The nanobody covered a patch on a rhodanese-related sulfurtransferase from Actinomycetes where helices, a strand and several loops met. This surface offered both nonpolar side chains and exposed backbone groups able to form hydrogen bonds.

Target sequence: MKVLRGLVTRVPAAEPEAAVARLSERFRFETDCADVASDLSHGVTGFVVVDARSPEKYAAGHVPGALNLPTRSITAESTGHLDRAAMYVTYCDGPHCNGSTKSALRLAELGFRVKEMLGGFHFWTLDGHPVE

Starting nanobody sequence: QVQLVESGGGMVQPGGSLRLSCAASGFTFSKSTMSWVRRAPGKGPEWVSTILGGWNATSYAESVEGRFTISRDNAKNTLYLQMNSLKPEDTALYYCAKTAGHGLVAYIEYWGQGTQVTVSS

A model of the two together, with the target as the first chain:
């Protein structure tokens, strides 16, 4: 491949082996709306969806079966009853907000296994998935 | 105000069947995730089954899978649990619950008074 001046090409892509390592790690931290919707629709257990948004937004509509755990509500006391063997998958409004990351971080600091759902509630609804 | 009223419990011999009902009011039943939870004598709550809002996808505890069926009738605001092939270990107080987090008893938003199921010879 010739390296030409360009916004895409001025930084060469990583070697294939490095790309495999980095991209594989992303699946350990992230999932998406389609995979969450597919698993929920088939009754898959072992994970719990966590809505990191305000109680008002949660009440107006949320992913079916989601818990509402805004970041400031996540403490050792408020989560002491939660199953530590489950995976907790957080989301917020969309790519523009970091509430999902903040809540996932707090859960991880308390010892929970976490991932974030890419796209948040905005893309959940845009994709036409059910809302509770 | 949210109300959940369970019925249909009773005594039955091993191998028998019962159908539990739960009359729901005070919330949008058809969109809500609903569960059955049971409490055996001297034990804490045990999750039995969940039906999700939206898809109505169902899930079951391993101990009851294949024997119990959760369903709902949205026109009647009623949740059901059909229990077949009952065993003595199914003896418990069965609660209808409005829940979050399927497969967990971690969050019960509302629950009823329960209906007793007793399986004995």
């Amino acid at each position: 491949m010739k390296v030409l001046r360009g916004l895409v090409t001025r930084v060469p892509a990583a070697e294939p082996e490095a790309a495999v390592a980095r991209l594989s790690e992303r699946f350990r931290f992230e999932t998406d709306c389609a995979d969450v919707a597919s698993d929920l629709s088939h009754g898959v257990t072992g994970f719990v969806v966590v809505d990191a948004r305000s109680p008002e937004k949660y009440a107006a509509g949320h992913v079916p079966g989601a818990l509402n755990l805004p970041t400031r509500s996540i403490t050792a006391e408020s989560t002491g009853h939660l199953d530590r063997a489950a995976m907790y998958v957080t989301y917020c409004d969309g790519p523009h907000c970091n509430g999902s990351t903040k809540s996932a971080l707090r859960l991880a600091e308390l010892g929970f296994r976490v991932k974030e759902m890419l796209g948040g509630f905005h893309f959940w609804t845009l994709d036409g998935h059910p809302v509770e | 105000q949210v109300q959940l009223v369970e019925s249909g419990g009773g005594m039955v011999q091993p191998g028998g069947s019962l159908r539990l009902s739960c009359a729901a009011s005070g919330f949008t039943f058809s969109k809500s995730t609903m569960s059955w939870v049971r409490r055996a004598p001297g034990k804490g709550p045990e999750w039995v089954s969940t039906i999700l809002g939206g898809w109505n996808a169902t899930s079951y505890a391993e101990s009851v899978e294949g024997r119990f069926t959760i369903s709902r009738d949205n026109a009647k605001n009623t949740l059901y649990l059909q229990m077949n092939s009952l065993k003595p270990e199914d003896t418990a107080l069965y609660y209808c619950a409005k829940t979050a987090g399927h497969g967990l008893v971690a969050y019960i938003e509302y629950w009823g008074q329960g209906t007793q199921v007793t399986v004995s010879s």

All structures and binding changes described here were predicted by a computational model rather than observed. Residues are numbered sequentially along each chain, not by an antibody scheme.

At the start, the binder's CDR1 used T33 to form hydrogen bonds with target G65 and E132. In CDR2, L52, W55 and A57 lay against the target helix carrying L40 and S41. CDR3 met target T45, L67 and D83, and its G101 made a backbone hydrogen bond with target G65. Each variant was built on, and compared with, the best design so far, called the template.

## Variant 1: positions 57, 100, 102 and 105

Replacing A with S at positions 57 and 100, H with I at position 102 and V with I at position 105 left predicted binding about the same. Binder S57 gained a hydrogen bond to the backbone of target L40, and binder S100 gained one to target Y58. Binder I102 only grazed target V44 and T45, whereas the histidine had rested against T45, and position 105 had no steady contact either way. New hydrogen bonds need not bring a net gain, since polar groups give up water to form them. The starting design remained the template.

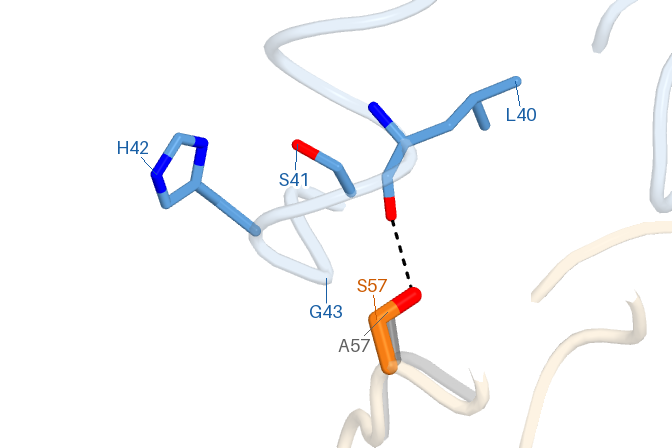
A to S at position 57 near target L40, S41, H42 and G43, with the old side chain gray, the new one orange and target residues blue. These views use one predicted model apiece and draw its polar contacts as dashes; only those that persist from model to model count as bonds in the text.

## Variant 2: position 55

The replacement of W to F at position 55 was predicted to improve binding. Both rings occupied the same largely nonpolar site, formed by target A37, L40, S41, P64, W124 and P130. Elsewhere, binder Y107 gained a hydrogen bond to the backbone of target S78, and binder T33 lost its packing against target G65. The smaller ring may have fitted more comfortably, though the contacts did not establish this. This variant became the template.

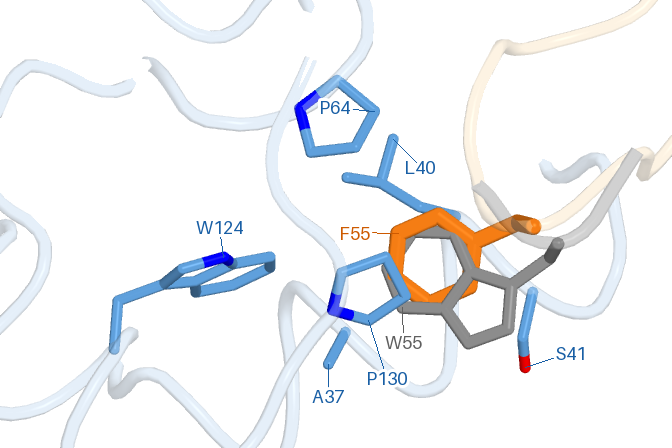
W to F at position 55 among target A37, L40, S41, P64, W124 and P130.

## Variant 3: position 57

On its own, A to S at position 57 made little difference to predicted binding. The serine kept alanine's contact with target S41 and added a hydrogen bond to the backbone of target L40. Losses in CDR3 may have offset this: binder L104 left target V48, and binder Y107 lost its bond to target S78. The template was unchanged.

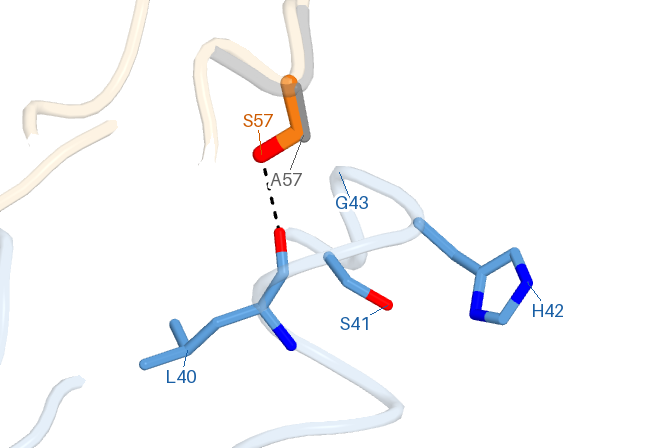
A to S at position 57 beside target L40, S41, H42 and G43.

## Variant 4: positions 57, 58, 104 and 107

A variant combining A to S at position 57, T to V at position 58, L to V at position 104 and Y to P at position 107 was predicted to bind better. Binder S57 again bonded to the backbone of target L40, while position 58 stayed at the fringe, near target G43. In CDR3, binder L104 had rested on target V48 and L67, and binder Y107 on target L67 and L82. Their smaller successors only brushed target V48 and H81, respectively.

Other contacts shifted too: binder L52 reached target P64, and binder H102 moved from target T45 to G43. The loops may have settled into a better overall fit, but this comparison could not credit any single replacement. All four entered the template.

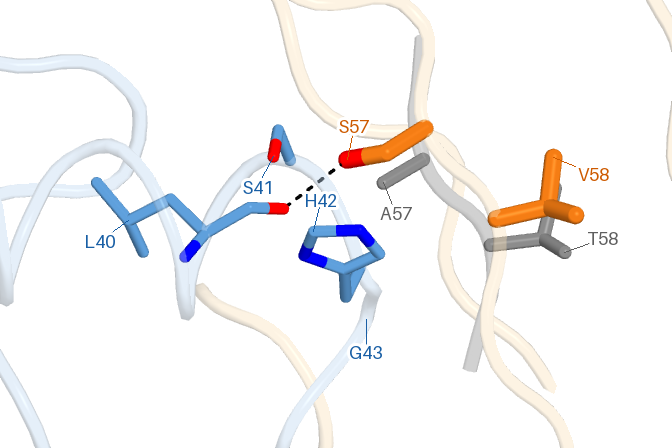
A to S at position 57 and T to V at position 58, with target L40, S41, H42 and G43.

## Variant 5: position 55

The reversal of F to W at position 55 was predicted to impair binding. Tryptophan touched the same target residues as phenylalanine, so the contacts alone did not explain the loss. Phenylalanine had now been favored in two backgrounds, suggesting that its shape suited the site better. F55 was retained.

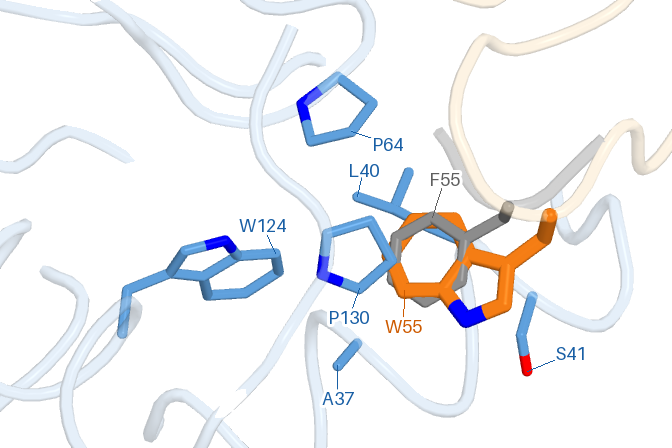
F to W at position 55 among target A37, L40, S41, P64, W124 and P130.

## Variant 6: position 59

With S to H at position 59, the nanobody was far less likely to bind, by the model. The CDR2 serine had lain against target G43, whereas the variant could not be placed reliably on the target. An imidazole ring may have been too bulky so close to the target backbone. The template kept S59.

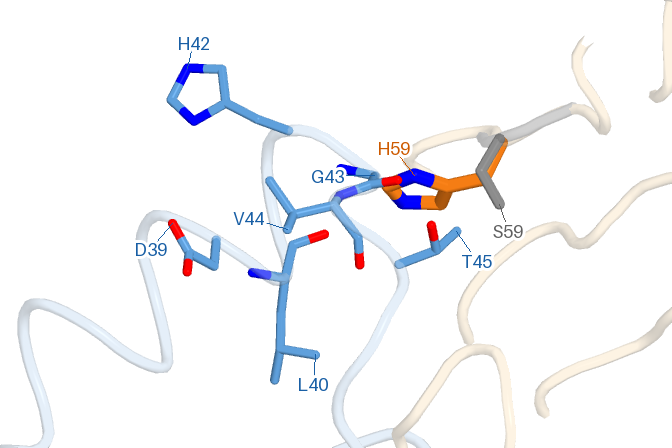
S to H at position 59, laid onto the template's pose, with target D39 through T45.

## Variant 7: position 53

Changing G to V at position 53 was predicted to destabilize the complex greatly. The glycine had only skimmed target P64 and E132. Valine made fuller contact with E132, but neighboring binder L52 lost its contact with target P64. Glycine permits backbone shapes that branched residues resist, so valine may have distorted CDR2. It was not kept.

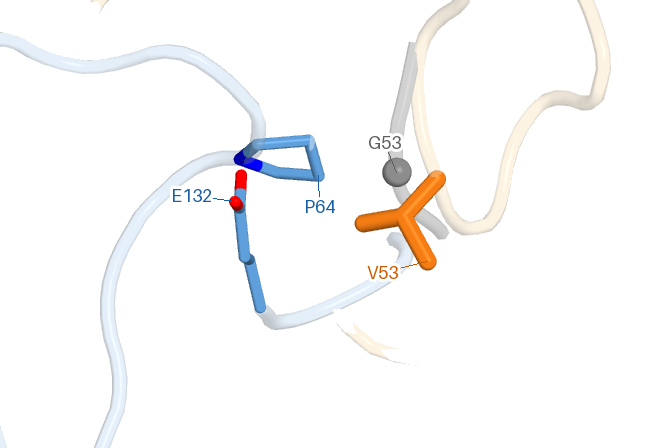
G to V at position 53 near target P64 and E132.

## Variant 8: positions 32, 54, 57 and 107

Together, S to H at position 32, G to I at position 54, S to M at position 57 and P to T at position 107 were predicted to impair binding severely. No dependable arrangement of the complex emerged. Binder S32, G54 and P107 had made only glancing contact with target E132, P130 and H81, respectively. Methionine could not reproduce serine's hydrogen bond to target L40, and isoleucine may have strained CDR2, but the effects could not be separated. None was carried forward.

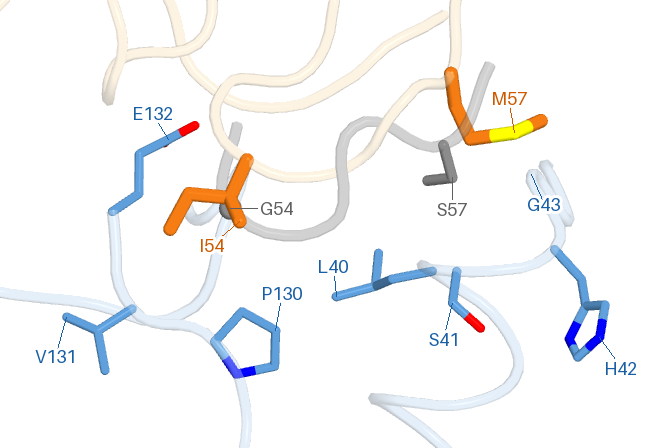
S to M at position 57 and G to I at position 54, with target L40 through G43 and P130 through E132.

## Variant 9: position 55

The variant with F to S at position 55 was predicted to bind far worse. Phenylalanine had bridged the target helix and target P64, W124 and P130, and without it the binder's position became uncertain. A small polar side chain probably left this nonpolar site unfilled, so F55 stayed.

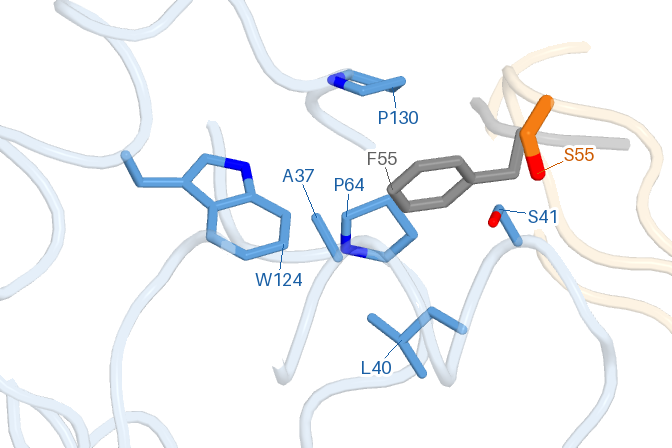
F to S at position 55, laid onto the template's pose, with target A37, L40, S41, P64, W124 and P130.

## Variant 10: position 57

Reverting S to A at position 57 was predicted to destabilize the complex substantially. Alanine still touched target S41 but lacked the hydroxyl that had bonded to the backbone of target L40. Binder L52 also lost target P64, while binder H102 gained contacts with target V44 and T45.

Serine had made little difference in variants 1 and 3, yet its removal here was costly. Its value apparently depended on the other replacements introduced in variant 4. The template kept S57.

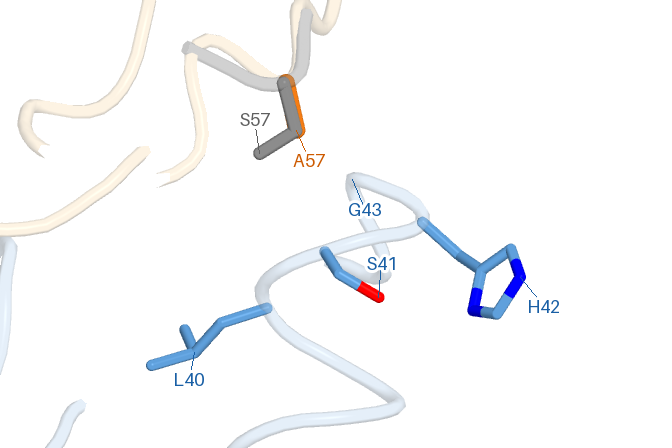
S to A at position 57 beside target L40, S41, H42 and G43.

## Variant 11: position 57

By the model, S to Y at position 57 made binding much less likely. The variant had no well-defined placement on the target. Tyrosine also carries a hydroxyl, but at the end of a large ring, probably too far out to reproduce serine's bond to target L40. It was discarded.

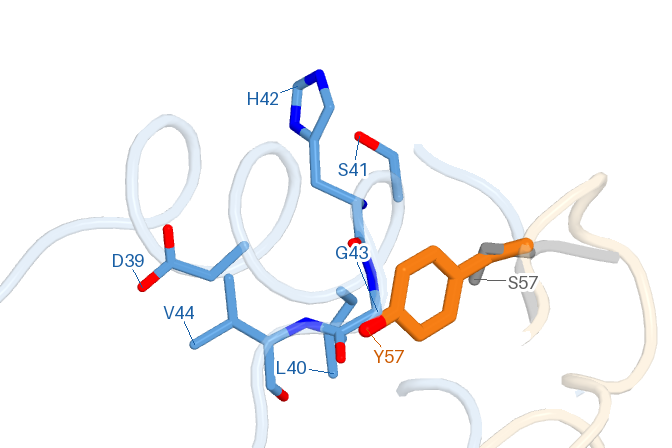
S to Y at position 57, laid onto the template's pose, with target D39 through V44.

## Variant 12: position 58

Predicted binding was essentially unchanged by V to D at position 58. Both residues made only marginal contact with target G43. The side chain probably faced solvent, where a charge could be tolerated. The template retained V58.

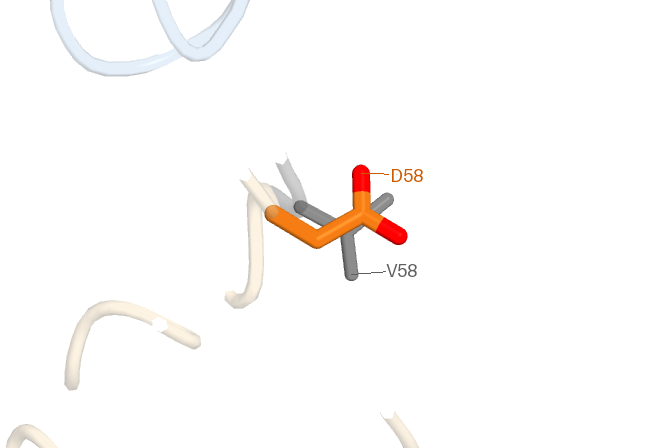
V to D at position 58, with no target residue close enough to be drawn.

## Variant 13: positions 52, 53, 54 and 57

The combination of L to I at position 52, G to L at position 53, G to S at position 54 and S to E at position 57 was predicted to bind far worse. The model could not position it with confidence. In the template, binder L52 had touched target L40 and P64, and binder S57 had bonded to the L40 backbone. Altering these while removing both glycines probably disrupted CDR2, though no single cause was isolated. The template stood.

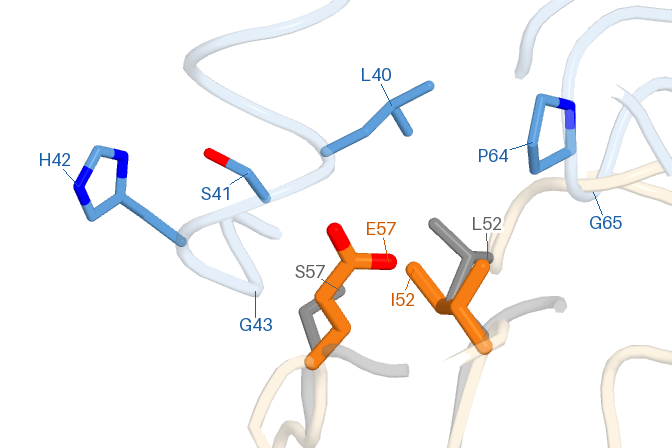
S to E at position 57 and L to I at position 52, laid onto the template's pose, with target L40 through G43, P64 and G65.

## Variant 14: position 102

Changing H to A at position 102 was predicted to stabilize the complex. The histidine had contacted target L40 and G43 and bonded to the L40 backbone, whereas alanine only grazed target T45 and V48. Farther along CDR3, however, binder A106 now rested against target H81, and binder P107 against target L67. Giving up the histidine's contacts may have let the rest of the loop lie more favorably. This variant became the template.

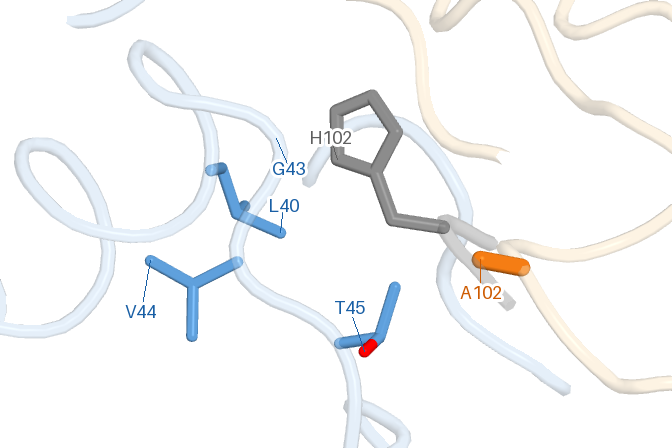
H to A at position 102 near target L40, G43, V44 and T45.

## Variant 15: position 101

A large impairment of binding was predicted for G to K at position 101. Lysine reached target L67, but glycine's backbone hydrogen bond to target G65 disappeared. Binder A100, V104 and A106 also lost their contacts with target L67, V48 and H81, respectively. The long side chain probably displaced CDR3, and G101 was kept.

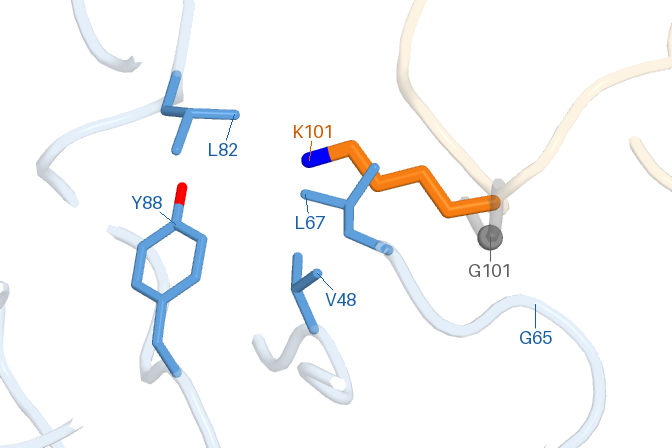
G to K at position 101 with target V48, G65, L67, L82 and Y88.

## Variant 16: positions 52, 53, 59 and 107

With L to H at position 52, G to I at position 53, S to G at position 59 and P to G at position 107, binding was far less likely, by the model. No reliable complex was obtained. Binder L52 and P107 had supplied nonpolar contacts with target L40 and L67, while binder S59 had lightly touched target G43 and T45. The branched residue at position 53 echoed variant 7, but any of the replacements could have contributed. All were dropped.

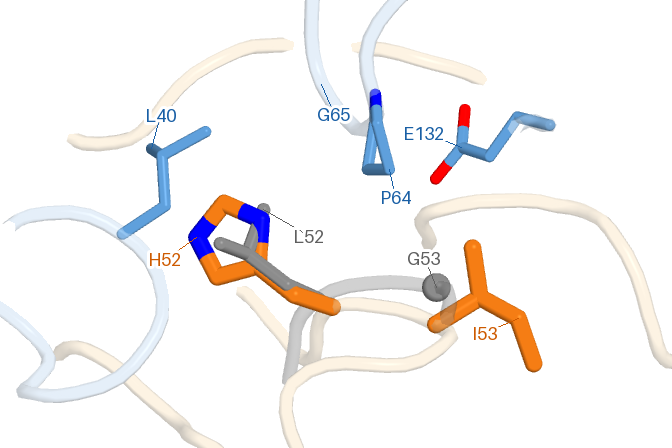
L to H at position 52 and G to I at position 53, with target L40, P64, G65 and E132.

## Variant 17: position 52

The nanobody carrying L to D at position 52 was predicted to bind much worse. Leucine had made a nonpolar contact with target L40, and the aspartate variant found no convincing position on the target. Burying a charge against a leucine was probably unfavorable. L52 remained in the template.

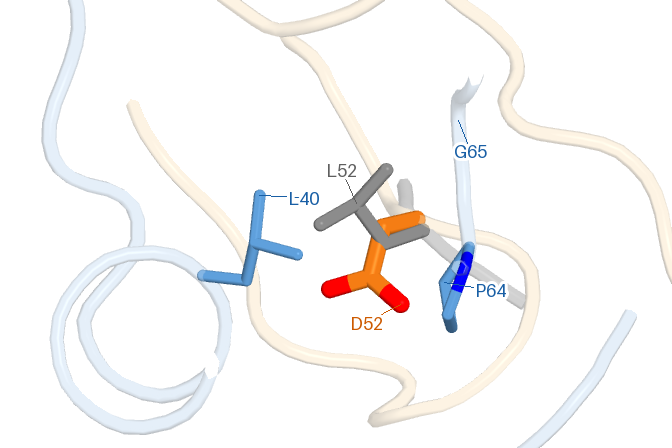
L to D at position 52 near target L40, P64 and G65.

## Variant 18: position 57

The replacement of S to V at position 57 was predicted to impair binding sharply. Like alanine, valine preserved the contact with target S41 but lost the hydrogen bond to target L40. Taken with the tyrosine variant, this suggested that the position now needed a hydroxyl on a short side chain. S57 was retained.

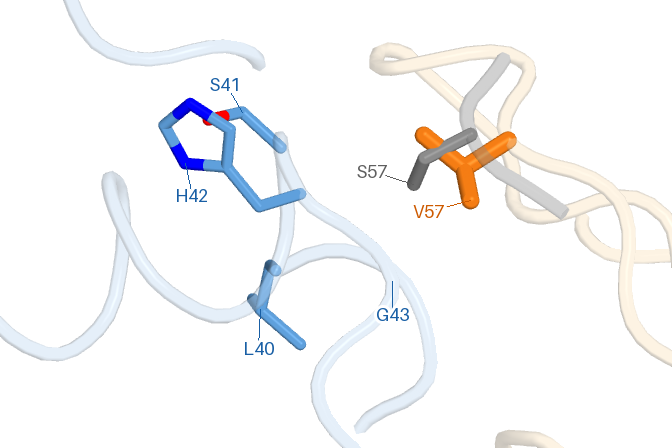
S to V at position 57 beside target L40, S41, H42 and G43.

## The resulting design

Variant 14 was the best overall and was predicted to bind far better than the starting design. It carried W to F at position 55, A to S at position 57, T to V at position 58, H to A at position 102, L to V at position 104 and Y to P at position 107.

Final nanobody sequence: QVQLVESGGGMVQPGGSLRLSCAASGFTFSKSTMSWVRRAPGKGPEWVSTILGGFNSVSYAESVEGRFTISRDNAKNTLYLQMNSLKPEDTALYYCAKTAGAGVVAPIEYWGQGTQVTVSS

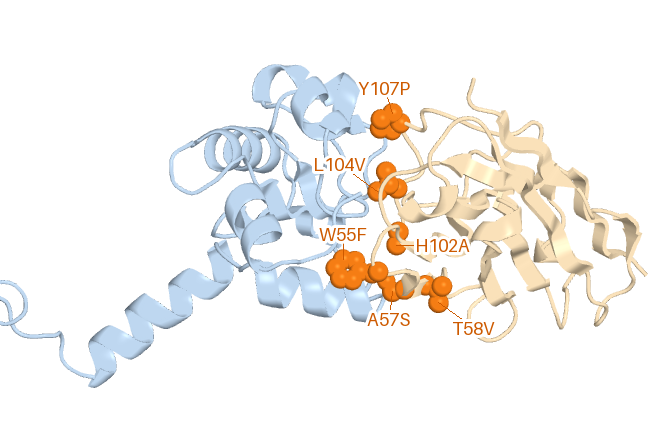
The whole final complex, with the target pale blue, the binder pale orange and side chains that differ from the start shown as orange spheres.

In CDR2, the predictions favored F55 in the nonpolar site around target L40, P64 and W124, with nonpolar L52 beside it. Once the other replacements of variant 4 were present, they also favored S57, whose hydroxyl reached the target backbone. In CDR3, they favored G101, bonded to target G65, and a small residue at position 102. Binder A100, V104, A106 and P107 covered target V48, L67 and H81, and binder T33 bonded to target G65 and E132, although none of these was varied alone.

Binder position 58 tolerated a negative charge, but the predictions argued against one at position 52. They also disfavored tryptophan or, more strongly, serine at position 55, loss of the short hydroxyl side chain at position 57, and added bulk at positions 53, 59 and 101.